# Tuning an antibody Fv against a HicA family toxin

The starting design is an antibody Fv with no reliably defined position on its target, a type II toxin-antitoxin system HicA family toxin from Nitrososphaerota. Every structure and binding effect here is computed, not measured.

Target sequence: MSLRNHDWGDIVKVLTNHFGFRVDRQKGDHDMLIHDQSRRYTTVPRHNPVKERTLKTIHFQTALEPEEFLKFV

Starting design: VH: EVQLLESGGGLVQPGGSLRLSCAASGFTISSSAMSWVRQAPGKGLEWVSAIFSYGDSTYYADSVKGRFTISRDNSKNTLYLQMNSLRAEDTAVYYCVKHLTRWRGGNLEESDSWGRGTTVTVSS VL: QSVLTQPPSVSEAPGQRVTIACSGSSSDIGRSSVSWYQQLPGKAPTLLIYYNNQRASGVSDRFSGSKSGTSASLAISGLQSEDEADYYCAAKDNSRMRWVFGGGTKVTVL

Numbering runs sequentially along each chain, not by an antibody scheme. Binder residues are labelled VH or VL, and the parent sequence is the best design so far.

## Step 1

With no settled contacts to go on, what does VH p.Ser57Gln / VL p.Lys92Ile do?

Prediction: Lengthening a polar CDR-H2 side chain while removing a CDR-L3 charge is expected to hurt. The pose stays uncertain, and both mutations are dropped.

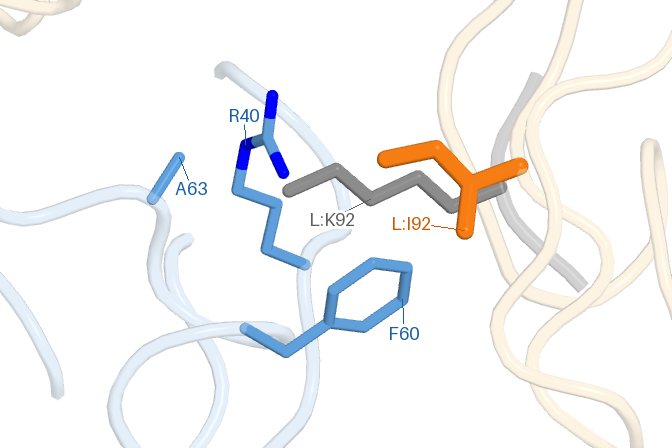
VL p.Lys92Ile, old side chain gray and new orange, with target Arg40, Phe60 and Ala63 in blue. Each close-up shows one of several predicted models, with close polar atoms joined by dashes; the text goes by what most predictions agree on, which may be fewer bonds.

## Step 2

VL p.Gln54Lys adds positive charge at a CDR-L2 position with unknown partners. Does it matter?

Prediction: Modelled binding is about the same. No clear pose emerges, and the parent sequence stays.

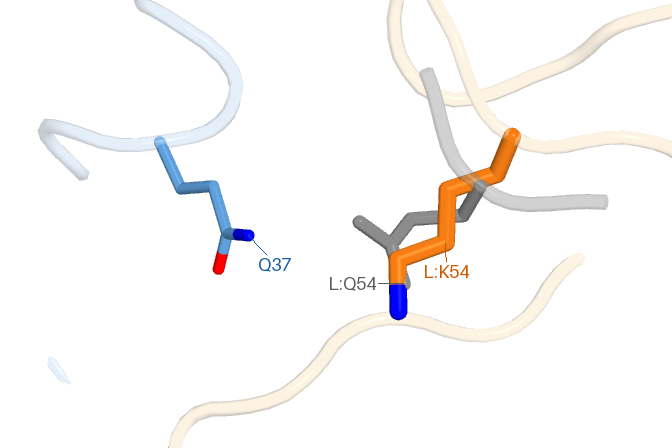
VL p.Gln54Lys with target Gln37.

## Step 3

VH p.Tyr54Arg / VH p.Trp103Phe alters aromatic residues in CDR-H2 and CDR-H3, neither with established contacts. What follows?

Prediction: The pair is predicted to weaken binding and is discarded. Lost aromatic surface may matter, but no dependable structure supports that reading.

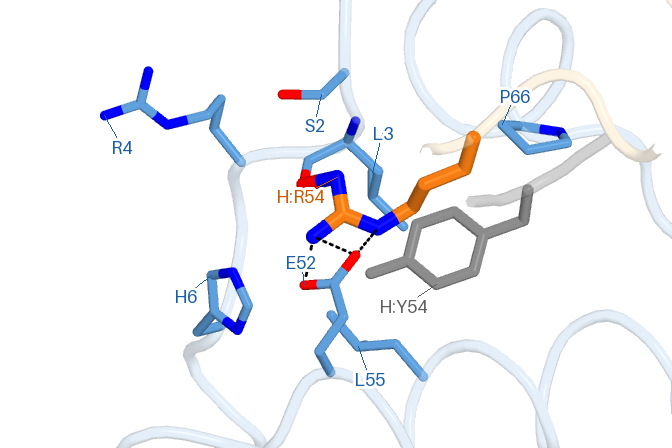
VH p.Tyr54Arg with target Leu3, Arg4, Glu52 and Leu55.

## Step 4

What if the same tyrosine loses only its hydroxyl, through VH p.Tyr54Phe?

Prediction: This too is expected to hurt, so tyrosine stays. The hydroxyl may have a polar partner, though the unresolved pose identifies none.

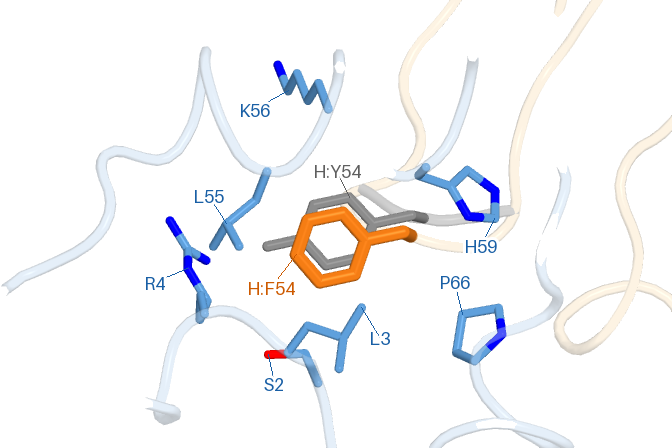
VH p.Tyr54Phe with target Leu3, Leu55, Lys56 and His59.

## Step 5

VH p.Leu108Glu replaces a hydrophobic CDR-H3 residue, its contacts undefined, with an acid. How does it fare?

Prediction: Computed binding weakens, and glutamate is rejected. Without a settled pose, the cause is unclear.

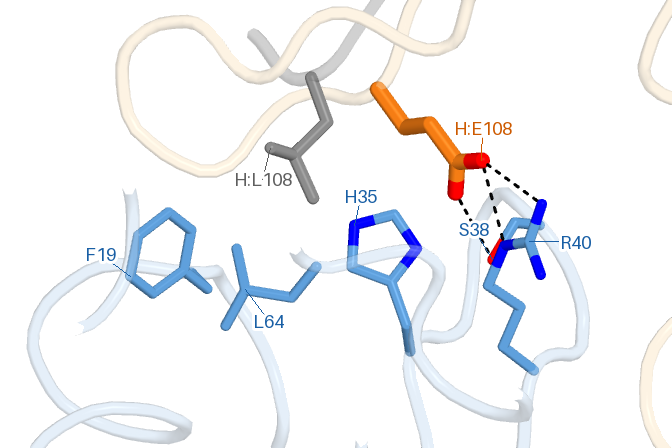
VH p.Leu108Glu with target Phe19, His35, Arg40 and Leu64.

## Step 6

VH p.Phe52Ser / VH p.Ser57Arg removes a ring and adds a charge in CDR-H2, where contacts are undetermined. What is the effect?

Prediction: The combination is expected to hurt and is not kept. The complex remains unresolved, and neither mutation can be blamed separately.

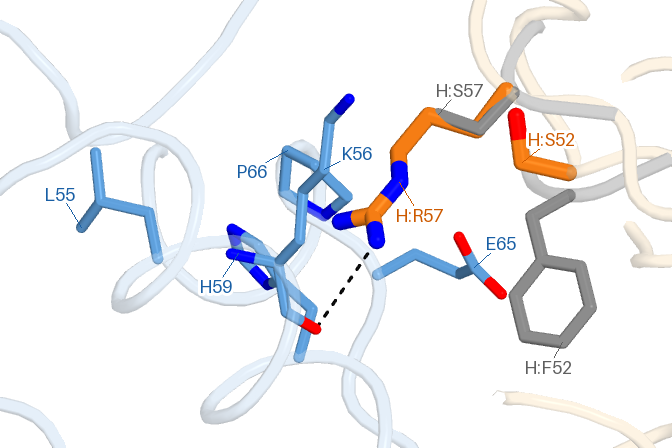
VH p.Phe52Ser / VH p.Ser57Arg with target Lys56, His59 and Glu65.

## Step 7

VH p.Ala33Leu enlarges a CDR-H1 residue with no known partner. What does the extra bulk do?

Prediction: It is predicted to weaken binding, so alanine remains. There are no reliable contacts to explain why.

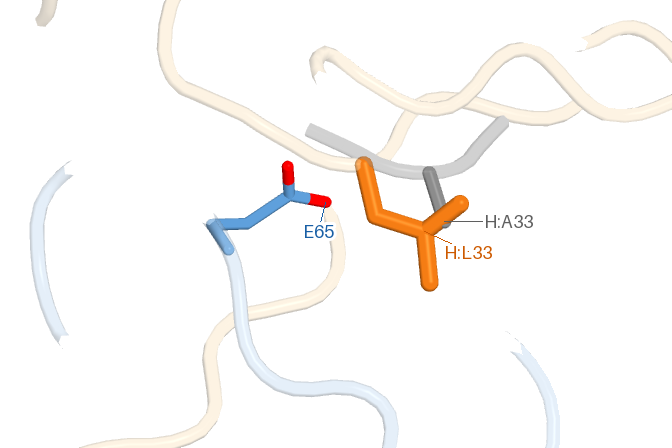
VH p.Ala33Leu with target Glu65.

## Step 8

VH p.Ala33Tyr / VH p.Glu110Trp puts large rings into CDR-H1 and CDR-H3, again without defined contacts. What happens?

Prediction: Weaker binding is expected, and both are dropped. Crowding or the lost negative charge could contribute, but the pose is too uncertain to tell.

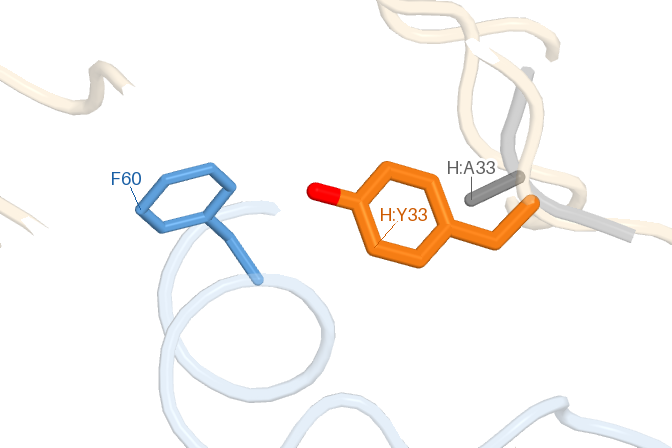
VH p.Ala33Tyr with target Phe60.

## Step 9

VH p.Leu108Thr makes the CDR-H3 leucine, its partners still unknown, smaller and polar. What results?

Prediction: The mutation is predicted to strengthen binding greatly and enters the parent sequence. A defined pose appears, with the VH Thr108 backbone hydrogen-bonding to target Gln37. Leucine and glutamate offer the same backbone groups, so the advantage may lie in a short, uncharged, beta-branched side chain that lets the loop settle.

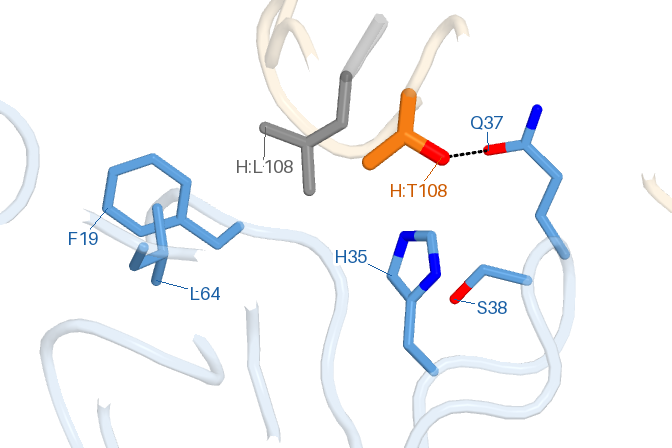
VH p.Leu108Thr with target His35, Gln37 and Ser38.

## Step 10

In CDR-L3, VL Ser95 rests against target Tyr41 and hydrogen-bonds to its backbone. What does VL p.Ser95Ile change?

Prediction: Computed binding hardly moves, and serine stays. Isoleucine still touches the tyrosine but has no hydroxyl for the bond. Target Arg40 loses contacts with VH Thr101 and VL Asn94 and lies near the like charge of VL Lys92. New packing, VH Tyr54 on target Leu55 and VL Ser33 on target Arg39, may compensate.

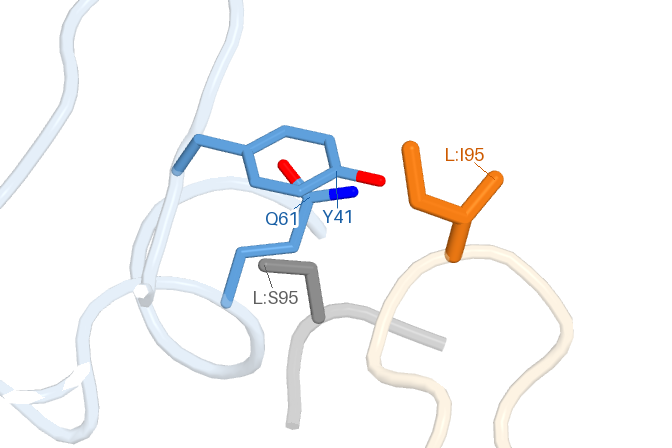
VL p.Ser95Ile with target Tyr41 and Gln61.

## Step 11

In CDR-H3, VH Gly106 hydrogen-bonds through its backbone to target His35. How does VH p.Gly106Arg fare?

Prediction: It is expected to help and is carried forward. Arginine keeps that bond, lies against target Gly20 and hydrogen-bonds to the backbone of target Thr16 and Asn17. VL Ser33 also meets target Arg39. The gain plausibly comes from a long, positive side chain reaching exposed carbonyls at the end of a helix.

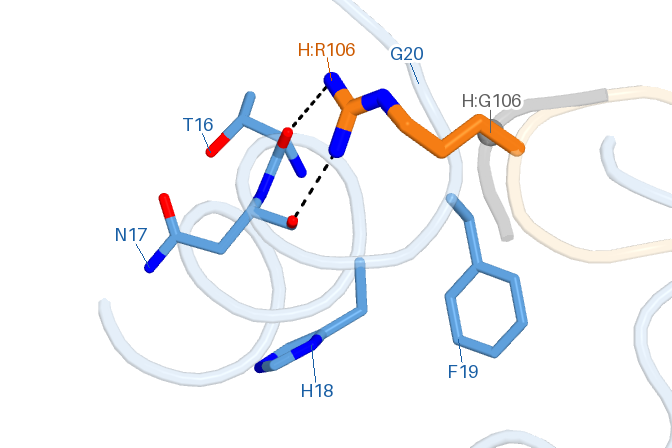
VH p.Gly106Arg with target Thr16, Asn17, Phe19 and Gly20.

## Step 12

VH Ser53, in CDR-H2, only grazes target Glu65. What does VH p.Ser53Asn do?

Prediction: It is predicted to weaken binding sharply and is rejected. The defined pose disappears. So light a contact does not explain the loss, but the larger amide may crowd the interface or distort the loop.

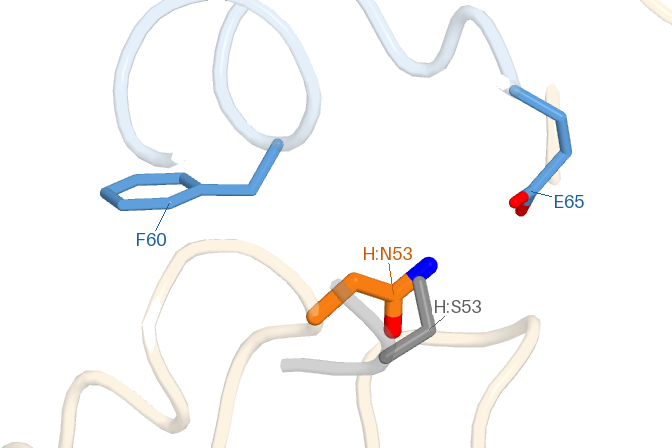
VH p.Ser53Asn with target Phe60 and Glu65.

## Step 13

VH Thr101 in CDR-H3 touches target Ala63 and hydrogen-bonds to target Arg40, which VL Asn94 in CDR-L3 also contacts. What about VH p.Thr101Tyr / VL p.Asn94Tyr?

Prediction: Little change is expected, and neither is kept. Each tyrosine retains its predecessor's packing partner. Threonine's hydrogen bond goes, as do the VH Glu110 salt bridge to target Arg40 and the VH Trp103 bond to the target Ala63 backbone. The contacts do not explain why these losses are tolerated.

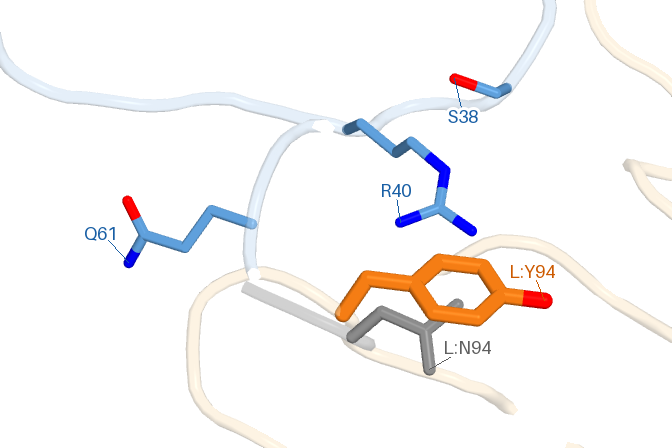
VL p.Asn94Tyr with target Ser38, Arg40 and Gln61.

## Step 14

VH Asn107 in CDR-H3 leans on target Gln37, while VL Tyr51 in CDR-L2 touches target Gln37 and Ser38. What comes of VH p.Asn107Lys / VL p.Tyr51Thr?

Prediction: The pair is predicted to strengthen binding and joins the parent sequence. Both positions keep their partners, but packing grows elsewhere: VH Phe52 meets target His59, VH Trp103 meets target Thr62, and VH Arg106 meets target Phe19. Hydrogen bonds are lost from VH Thr101 to target Arg40, and from VH Trp103 and VH Arg106 to the backbone of target Ala63 and Thr16, respectively. The Fv may be reseating more snugly, though neither mutation can take the credit alone.

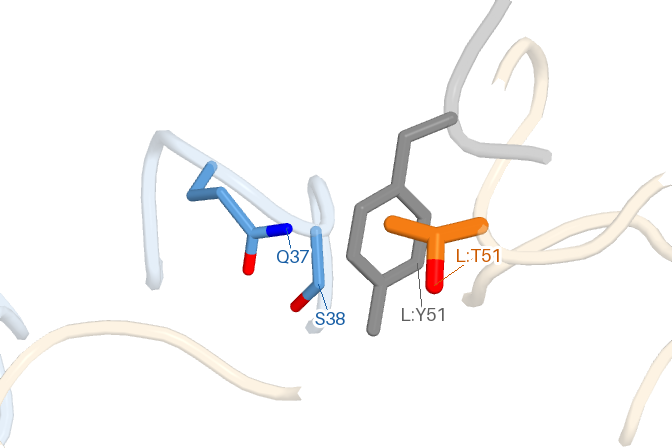
VL p.Tyr51Thr with target Gln37 and Ser38.

## Step 15

VL Met97, in CDR-L3, lies against Thr57 and Phe60 on a target helix. Does VL p.Met97Leu make a difference?

Prediction: Modelled binding is essentially unchanged, so methionine stays. Leucine loses target Thr57 but keeps target Phe60, suggesting that the hydrophobic contact with the ring matters more.

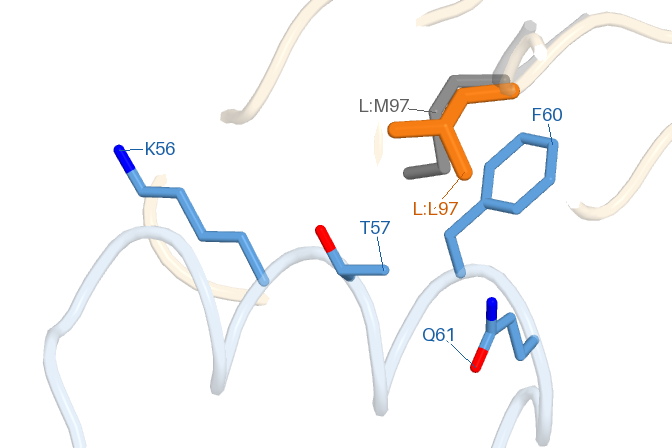
VL p.Met97Leu with target Thr57 and Phe60.

## Step 16

In the current parent sequence, neither VH Ala33 nor VL Ser95 consistently touches the target. What does VH p.Ala33Ile / VL p.Ser95Ile do?

Prediction: The pair is expected to be neutral and is left out. VH Ile33 reaches target Ala63, while VL Ile95 finds no lasting partner. VL Ser33 switches its hydrogen bond from the target Ser38 backbone to target Arg40. An added contact need not improve predicted binding.

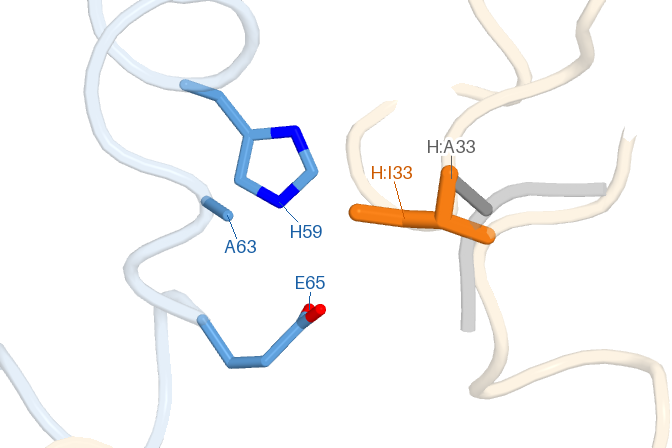
VH p.Ala33Ile with target His59, Ala63 and Glu65.

## Step 17

VL Ser32 in CDR-L1 brushes target Arg39 and Arg40, and VL Arg98 in CDR-L3 just reaches target Phe60. How does VL p.Ser32Gln / VL p.Arg98Tyr fare?

Prediction: It is expected to hurt badly and is discarded. The Fv no longer has a dependable pose. Either original residue might support loop shape, but their faint contacts leave the cause open.

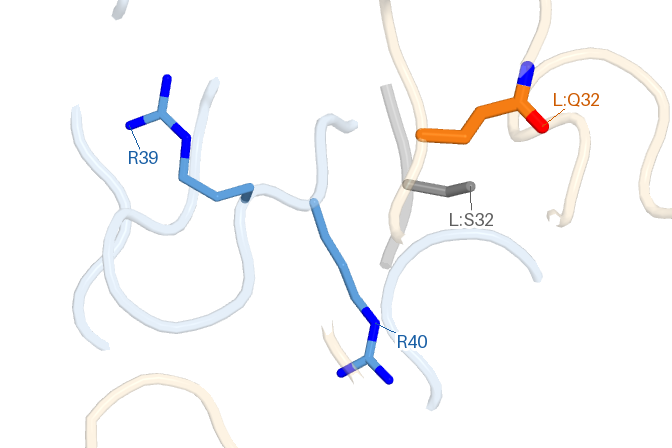
VL p.Ser32Gln with target Arg39 and Arg40.

## The resulting design

The best design carries VH p.Gly106Arg / VH p.Asn107Lys / VH p.Leu108Thr / VL p.Tyr51Thr. It is predicted to bind far better than the start, through a well-defined interface.

Final sequence: VH: EVQLLESGGGLVQPGGSLRLSCAASGFTISSSAMSWVRQAPGKGLEWVSAIFSYGDSTYYADSVKGRFTISRDNSKNTLYLQMNSLRAEDTAVYYCVKHLTRWRGRKTEESDSWGRGTTVTVSS VL: QSVLTQPPSVSEAPGQRVTIACSGSSSDIGRSSVSWYQQLPGKAPTLLIYTNNQRASGVSDRFSGSKSGTSASLAISGLQSEDEADYYCAAKDNSRMRWVFGGGTKVTVL

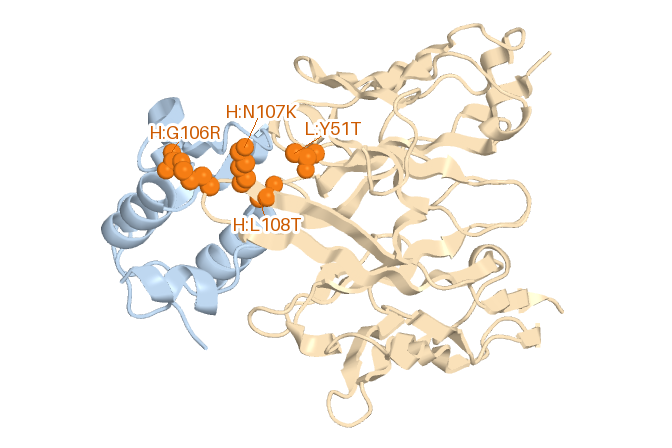
The final complex, target pale blue and binder pale orange, with side chains that differ from the start as orange spheres.

## What this target wants from a binder

The predictions favor a CDR-H3 that combines an aromatic anchor with polar contacts. VH Trp103 nestles against target Phe19, Phe21, His35, Thr62 and Leu64. Long, positive VH Arg106 reaches the target Asn17 backbone, and acidic VH Glu110 pairs with target Arg40. Small, polar VH Thr108, the source of the largest predicted gain, bonds to target Gln37 through both backbone and side chain in the final model. VH Lys107 and VL Thr51, favored as a pair, touch the same glutamine.

In CDR-H2, the models favor aromatics around a small polar residue. VH Phe52 and VH Tyr59 cover target Phe60, while VH Ser53 hydrogen-bonds to target His59 and Glu65. VH Tyr54 lies along the target helix and bonds to its Glu52, which may explain why phenylalanine falls short.

VL Arg31 and VL Asn94 bond to the target backbone at Tyr41, as VL Ser33 and VL Asn52 do at Ser38. VL Lys92 and VL Met97 flank target Phe60, with leucine an acceptable substitute for the methionine.

The predictions argue against leucine or glutamate at VH 108, asparagine at VH 53, phenylalanine at VH 54, leucine at VH 33, and VL p.Ser32Gln / VL p.Arg98Tyr together. They also caution against treating a residue as free to change merely because it hardly touches the target.